Side-chain swaps in an antibody against a NADAR domain-containing protein

The target is a NADAR domain-containing protein. Its site combines a helical region rich in lysine and arginine with strands and loops that carry nonpolar and aromatic side chains. The binder is an antibody Fv.

Target sequence: MIKFSRSNEKYGCFSNFYPCSVEYGGIVYPNSECAWQSLKTLDMEKRKKFATYKAAGAKKMGRRVELRSDWEEVKYQLMVNVCYAKFSQNKELKSILQATGEEELIENTTAWHDNVWGNCECERCKETEGKNLLGKALMEVRSKLK

Starting antibody: VH: EVKLEESGGGLVQPGGSMKLSCAASGFTFSDVNMDWVRQSPEKGLEWVAEIDIEDYKYAIHYAESVKGRFTVSRDDSKSSVYLQMNSLRAEDTGIYYCSGQSLLYWGQGTLVTVSA VL: QVVLTQSPGIMSASPGEKVTITCSASSSVSAMYWFQQKPGTSPKLWIYSTRNLASGVPARFRGSGSGTSYSLTISRMEAEDAATYYCQQSFFGISTFGGGTKLEIK

Folding the sequences together gives this model.
């Protein structure tokens, strides 16, 4: 079992906030957070704007965007797709992910209380086990990488 | 129309202090990180400081050359970013730009001259 | 701290020539940004995230590179392209600029 967050020395690169080039849909993003948040809209000009934000700003702007009608149906698969682009396009990151073998990957989201994409261990949030969707997406990507 | 307007520059003696201001309009100021960048003929463009948004706890970073002497801050209610400069040196002389959204937006700059 | 070294420092090109400006990083970086500056004006973001052209930038410009080696290319030089170009990178909130390349028209 590997619990990771942005600040983790070895596995911080699993966070969507980690700075790395991710090309998706013809746009190069400065991190996978910008890429993923941009997919909440189908408007390509709005997607380009996400690539000029830092990760925190992209996340905040993503809460305000007019959501595509199918967002809830596609959001997990889009996370898998963005993470696949990230780890297939960045050789060092690919190697780190593959080296985790069959370990369970869990995003520790205690700092911002996200029990959907990660698992929050604070006293309030621990009453409900986090869904760990980012960890699940990373493990799916790990299984698909050559 | 995006506008960034710097103010507060001028002449100051070595060891002195100065506070720069930057007023922003035309975008959602609280969504974007803000930077200070300076320029001199000798060094070209030199990044000085960054302050992120409230949602990232206003995380701040400084260039090593100014750390301990300069303080960046922001006031989201006034759409403004500030640079307090203390213990000024001749090498701090230059045009100081306010910039935002990962250096997408730039002001016109304000001149700071540190001279005896 | 990542040092960015631009080459050449100054160059001239005739209209229609291909221009390449390089930016070398002292250690691997995740992306490169390019700025254009004309005398008496503020820098303008020109290329972001290595390959994306900023709004209004002509299609004759291209950014490329990875790791420690990046470039800005103009396929056919035009008079309006005469300017100083700076490369820039950012990593965990710490940014650095290259020394600049002054591009002149012949």

Antibody residues are always marked heavy or light, and all others belong to the target. Numbering runs sequentially along each chain. All structures, and all gains or losses in binding, are computed rather than measured. Each mutant is made from and compared with the template, the best design so far.

1. Problem: Would heavy S30G with light S90H strengthen the antibody's grip? Solution: No, the predicted grip is far weaker. In the template, heavy S30 in CDR-H1 hydrogen-bonds through its backbone to K60, while light S90 in CDR-L3 makes no lasting contact. The mutant cannot be placed reliably on the target. Glycine may loosen its loop or histidine may crowd its neighbours, but the effects cannot be separated.

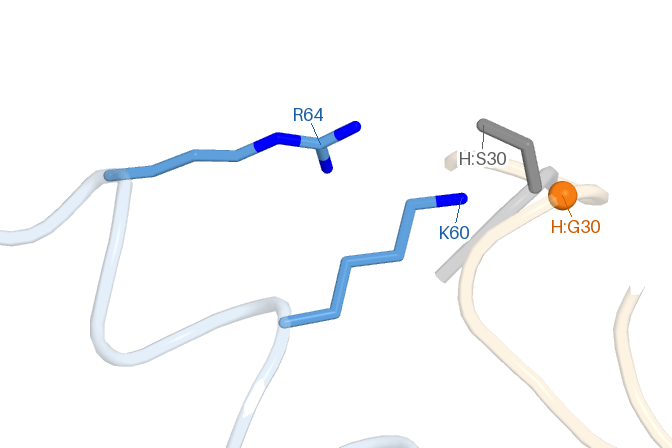
Heavy S30G near K60 and R64, with the old side chain gray, the new one orange and target residues blue. The close-ups each come from a single predicted structure, whose polar contacts are dashed; some don't hold up in repeat predictions, and the text doesn't count them.

2. Problem: Is binding diminished in the light S49K mutant? Solution: Yes, predicted binding is greatly diminished. Light S49 in CDR-L2 rests against V28, and with lysine there, no dependable binding arrangement emerges. A long, charged side chain probably fits poorly beside this nonpolar residue.

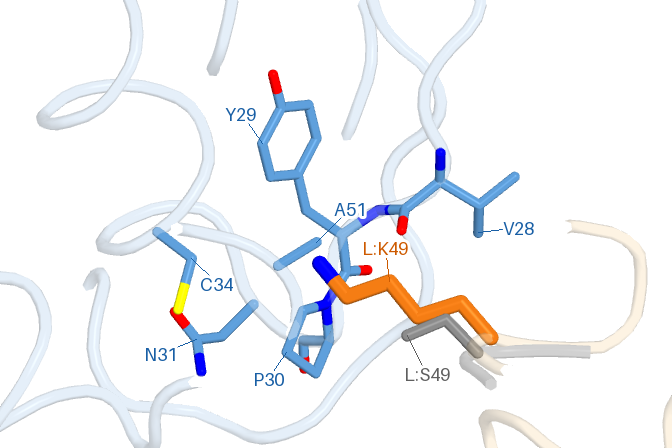
Light S49K overlaid on the template's pose, near V28, Y29, P30 and A51.

3. Problem: Which binds more strongly, the template or a mutant with light R51F and light F92W? Solution: The template, by a wide computed margin. In CDR-L2, light F51 keeps the contact with V28 but loses arginine's salt bridge to E23. In CDR-L3, light W92 reaches F17 as well as Y18 and P19, and light F91 gains Y18. The extra packing may fail to repay the lost charge pair, though either swap could be responsible.

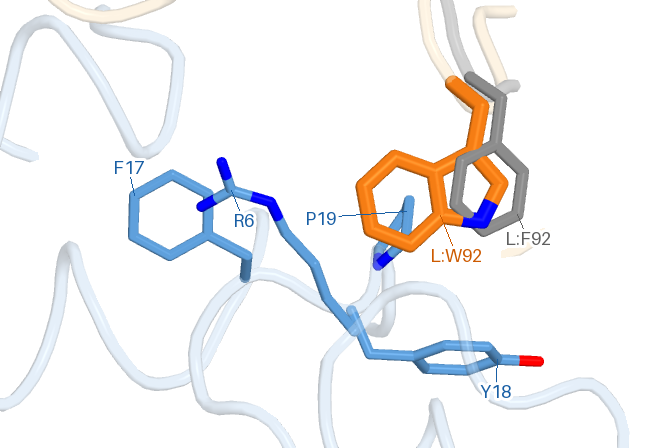
Light F92W with R6, F17, Y18 and P19.

4. Problem: How does light T50V affect the antibody? Solution: It probably matches the template in predicted binding and is not carried forward. Threonine and valine are similar in shape, and both only graze S21 from CDR-L2, so the hydroxyl seems to matter little. A backbone-to-backbone hydrogen bond appears between light S30 and S21, without evident benefit.

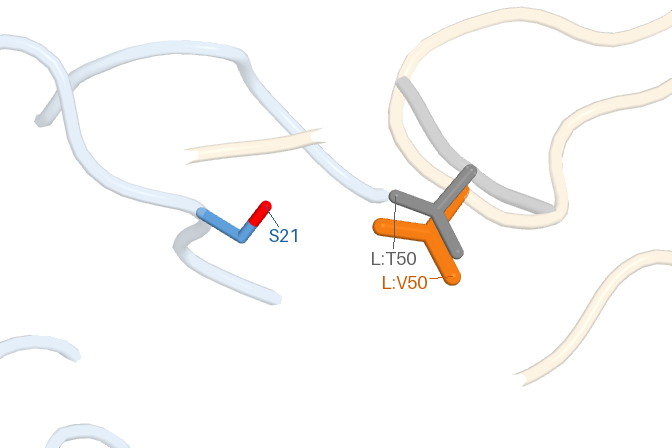
Light T50V beside S21.

5. Problem: Would heavy Q101T tighten the hold on the target? Solution: No, the hold is predicted to weaken sharply. Heavy Q101 in CDR-H3 hydrogen-bonds to T52 and lies against Y53, whereas the mutant finds no convincing position. Threonine is also polar, but it is shorter and branched, and probably lacks the reach for these contacts.

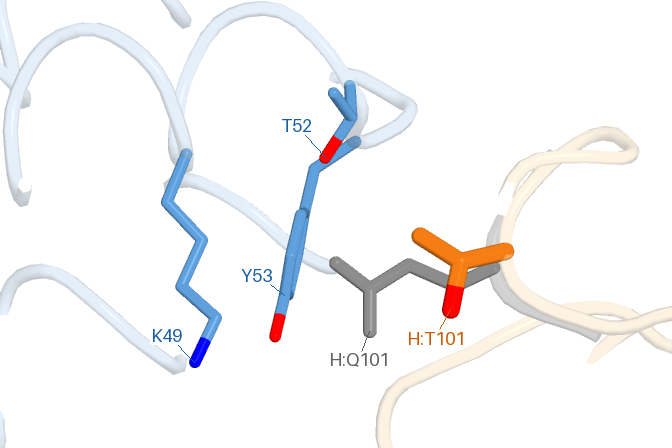
Heavy Q101T with K49, T52 and Y53.

6. Problem: Is binding diminished when heavy D31S and heavy I53V are combined? Solution: Yes, modelled binding falls steeply. Heavy D31 in CDR-H1 contacts K60 and forms a salt bridge with R64, while serine merely brushes G57 and K60. Heavy I53 in CDR-H2 sits against A56 and K60, while valine hardly reaches A56. Heavy D55 gains A56 but loses its K60 packing and R63 salt bridge, and heavy E50 loses its K54 packing. Lost charge and lost bulk may both contribute.

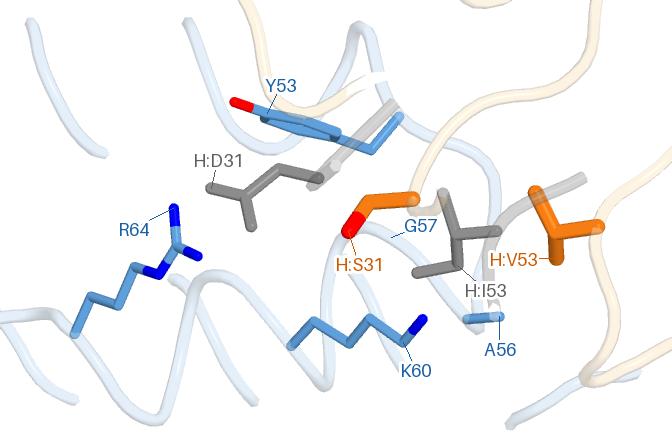
Heavy D31S and heavy I53V with Y53, A56, G57, K60 and R64.

7. Problem: Ranked against the template, does light F92Y bind more or less strongly? Solution: The template is predicted to bind far more strongly. Both rings lie against Y18 and P19, so the contacts do not explain the drop. One possibility is that the added hydroxyl is partly buried without a hydrogen-bond partner.

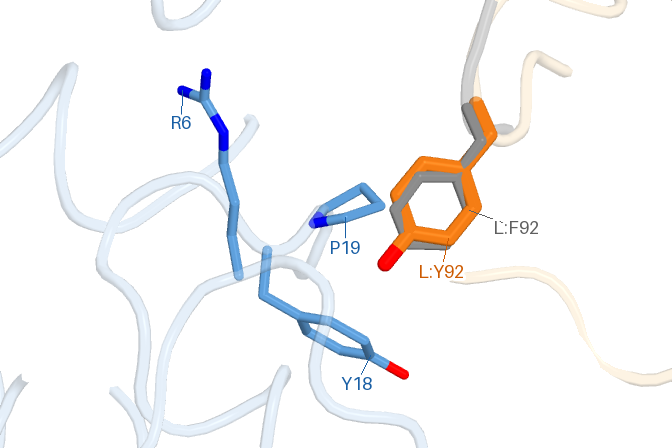
Light F92Y with R6, Y18 and P19.

8. Problem: How does heavy V32P compare with the template? Solution: It is predicted to outperform the template and takes its place. Valine in CDR-H1 presses against Y53, while proline only skims it, so direct contact does not account for the gain. Proline restricts the backbone and may hold the loop in a shape suited to binding.

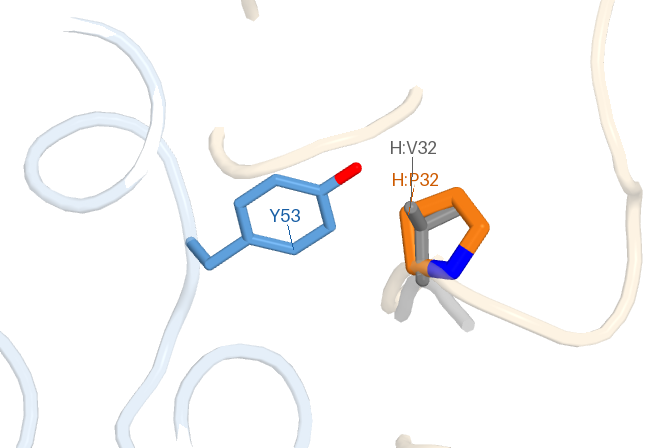
Heavy V32P beside Y53.

9. Problem: Would heavy Y56D strengthen the grip? Solution: No, the computed grip is much weaker. Heavy Y56 in CDR-H2 nestles against R6, F17 and A56, whereas aspartate keeps no stable contact. Heavy E54 gains a salt bridge to R6, but heavy D52 loses its bridge to K54, heavy I53 leaves A56, and heavy D55 stops packing against K60. Even on this basic surface, an extra acid seems a poor substitute for a ring that supports the loop.

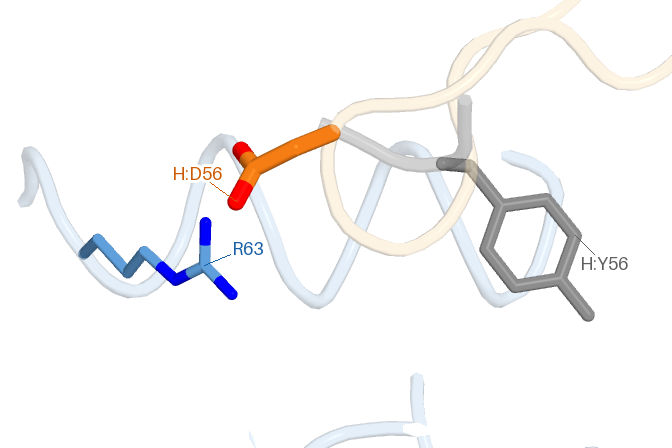
Heavy Y56D with R63, the template overlaid on the mutant's pose.

10. Problem: Is binding diminished in the light S49R mutant? Solution: Yes, it is expected to be severely diminished. Serine fits against V28, but the arginine mutant has no well-defined placement. Arginine is long and positive like lysine, so size, charge or both may be the obstacle.

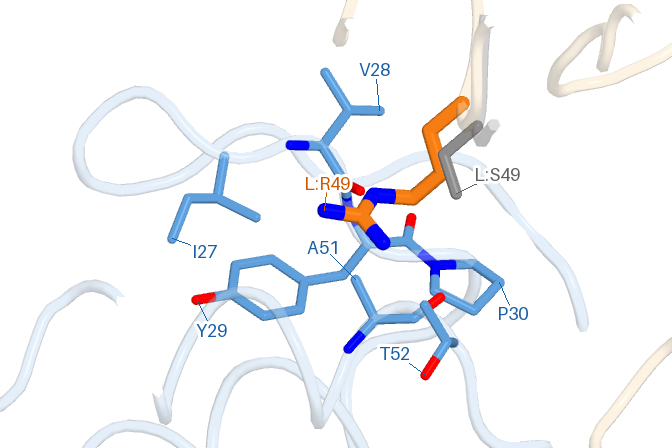
Light S49R overlaid on the template's pose, near I27, V28, Y29, P30, A51 and T52.

11. Problem: Which binds more strongly, light Y48R or the template? Solution: The template is predicted to be stronger. Light Y48, a framework residue, covers A51 and T52, while arginine retains only T52. A flat ring probably suits these small, uncharged residues better than a flexible, charged chain does.

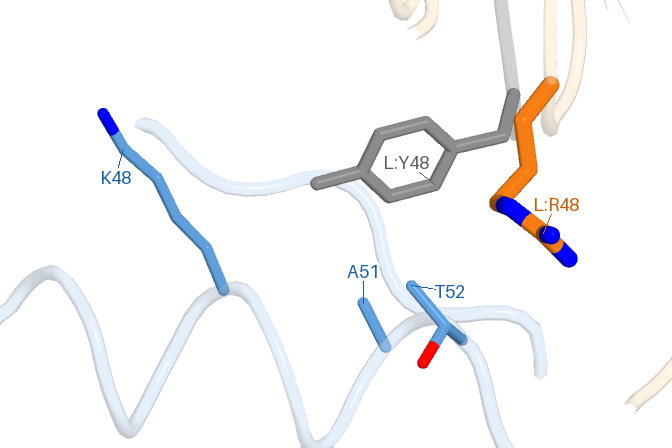
Light Y48R with K48, A51 and T52.

12. Problem: How does light S49K fare now that the template carries heavy P32? Solution: It is predicted to underperform the template by a large margin. Serine again contacts V28, and the lysine mutant again cannot be positioned with confidence. The heavy-chain proline apparently does nothing to accommodate it.

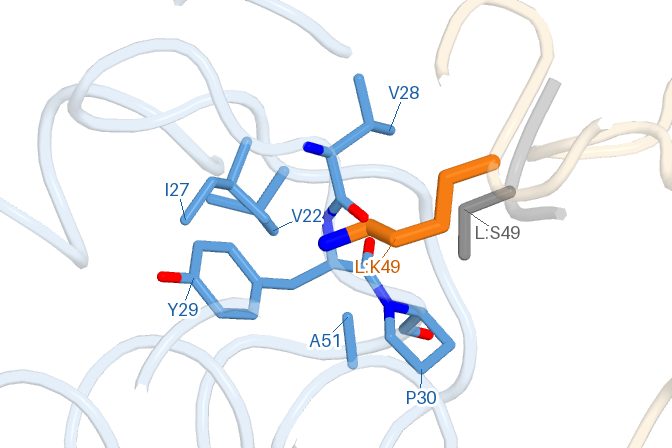
Light S49K overlaid on the template's pose, near V22, I27, V28, Y29, P30 and A51.

13. Problem: Would light A31V with light S90N strengthen the grip? Solution: Yes, predicted binding strengthens, and this mutant becomes the template. In CDR-L1, alanine only grazes S21, whereas valine settles against S21 and P30. Light N90 comes just within reach of K54, where serine had no lasting contact. Heavy Y56 gains a hydrogen bond to R6, and light S30 trades its backbone hydrogen bond to S21 for packing against P19. Valine plausibly fills a small gap, but neither swap is tested alone.

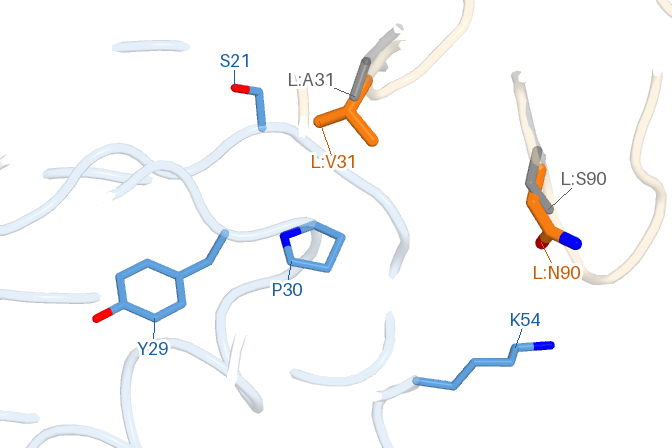
Light A31V and light S90N with S21, Y29, P30 and K54.

14. Problem: Is binding diminished by heavy I53T together with light S49K? Solution: Yes, computed binding is greatly diminished. In the template, heavy I53 lies against A56 and K60, and light S49 against V28; the mutant's placement is too uncertain to assign contacts. The lysine swap was damaging alone and could suffice here, so the effect of the smaller, more polar threonine is unknown.

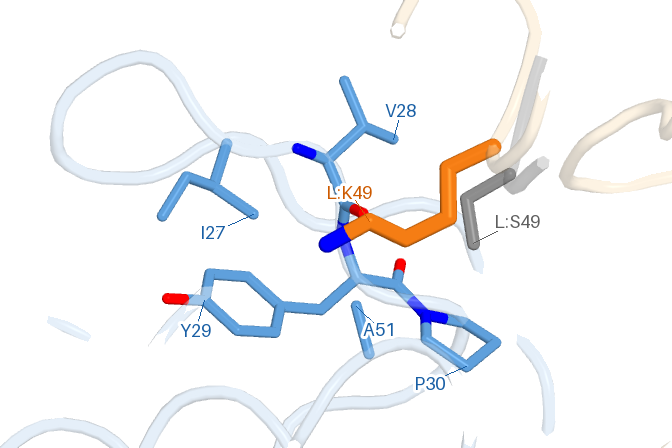
Light S49K overlaid on the template's pose, near I27, V28, Y29, P30 and A51.

The best design overall is mutant 13, which carries heavy V32P, light A31V and light S90N. It is predicted to bind far better than the starting antibody, and its interface is modelled with confidence.

Final antibody: VH: EVKLEESGGGLVQPGGSMKLSCAASGFTFSDPNMDWVRQSPEKGLEWVAEIDIEDYKYAIHYAESVKGRFTVSRDDSKSSVYLQMNSLRAEDTGIYYCSGQSLLYWGQGTLVTVSA VL: QVVLTQSPGIMSASPGEKVTITCSASSSVSVMYWFQQKPGTSPKLWIYSTRNLASGVPARFRGSGSGTSYSLTISRMEAEDAATYYCQQNFFGISTFGGGTKLEIK

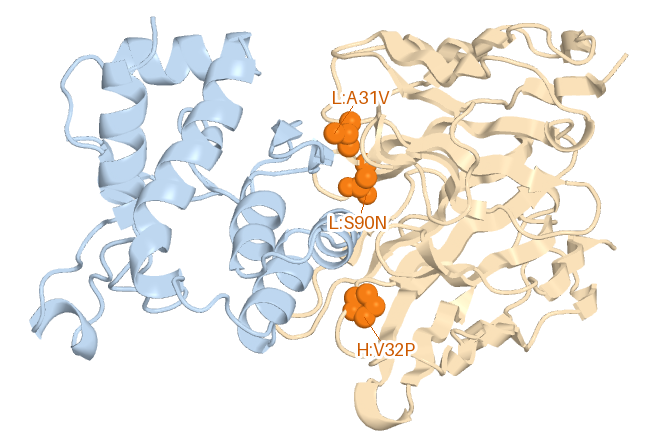
The final complex, with the target pale blue, the antibody pale orange and side chains that differ from the start as orange spheres.

Against the target's basic region, the predictions favor acids supported by close packing. Heavy D31 pairs with K60 and R64, heavy E50 with K54, and heavy D55 with K60 and R63. Beside them, heavy I53 supplies nonpolar bulk, heavy Y56 lays a ring against R6, F17 and A56, and heavy Q101 has the length to hydrogen-bond with T52 and Y53. Proline is preferred to valine at heavy 32, next to Y53.

On the light chain, the predictions favor aromatic rings at light 48 and 92, a small residue at light 49 against V28, and the combination of light V31 and light N90. They also support keeping light R51 opposite E23, although it was never swapped alone. They argue against lysine or arginine at light 49, tyrosine at light 92, a shorter side chain at heavy 101, and trading the rings of heavy Y56 or light Y48 for the charged residues tried.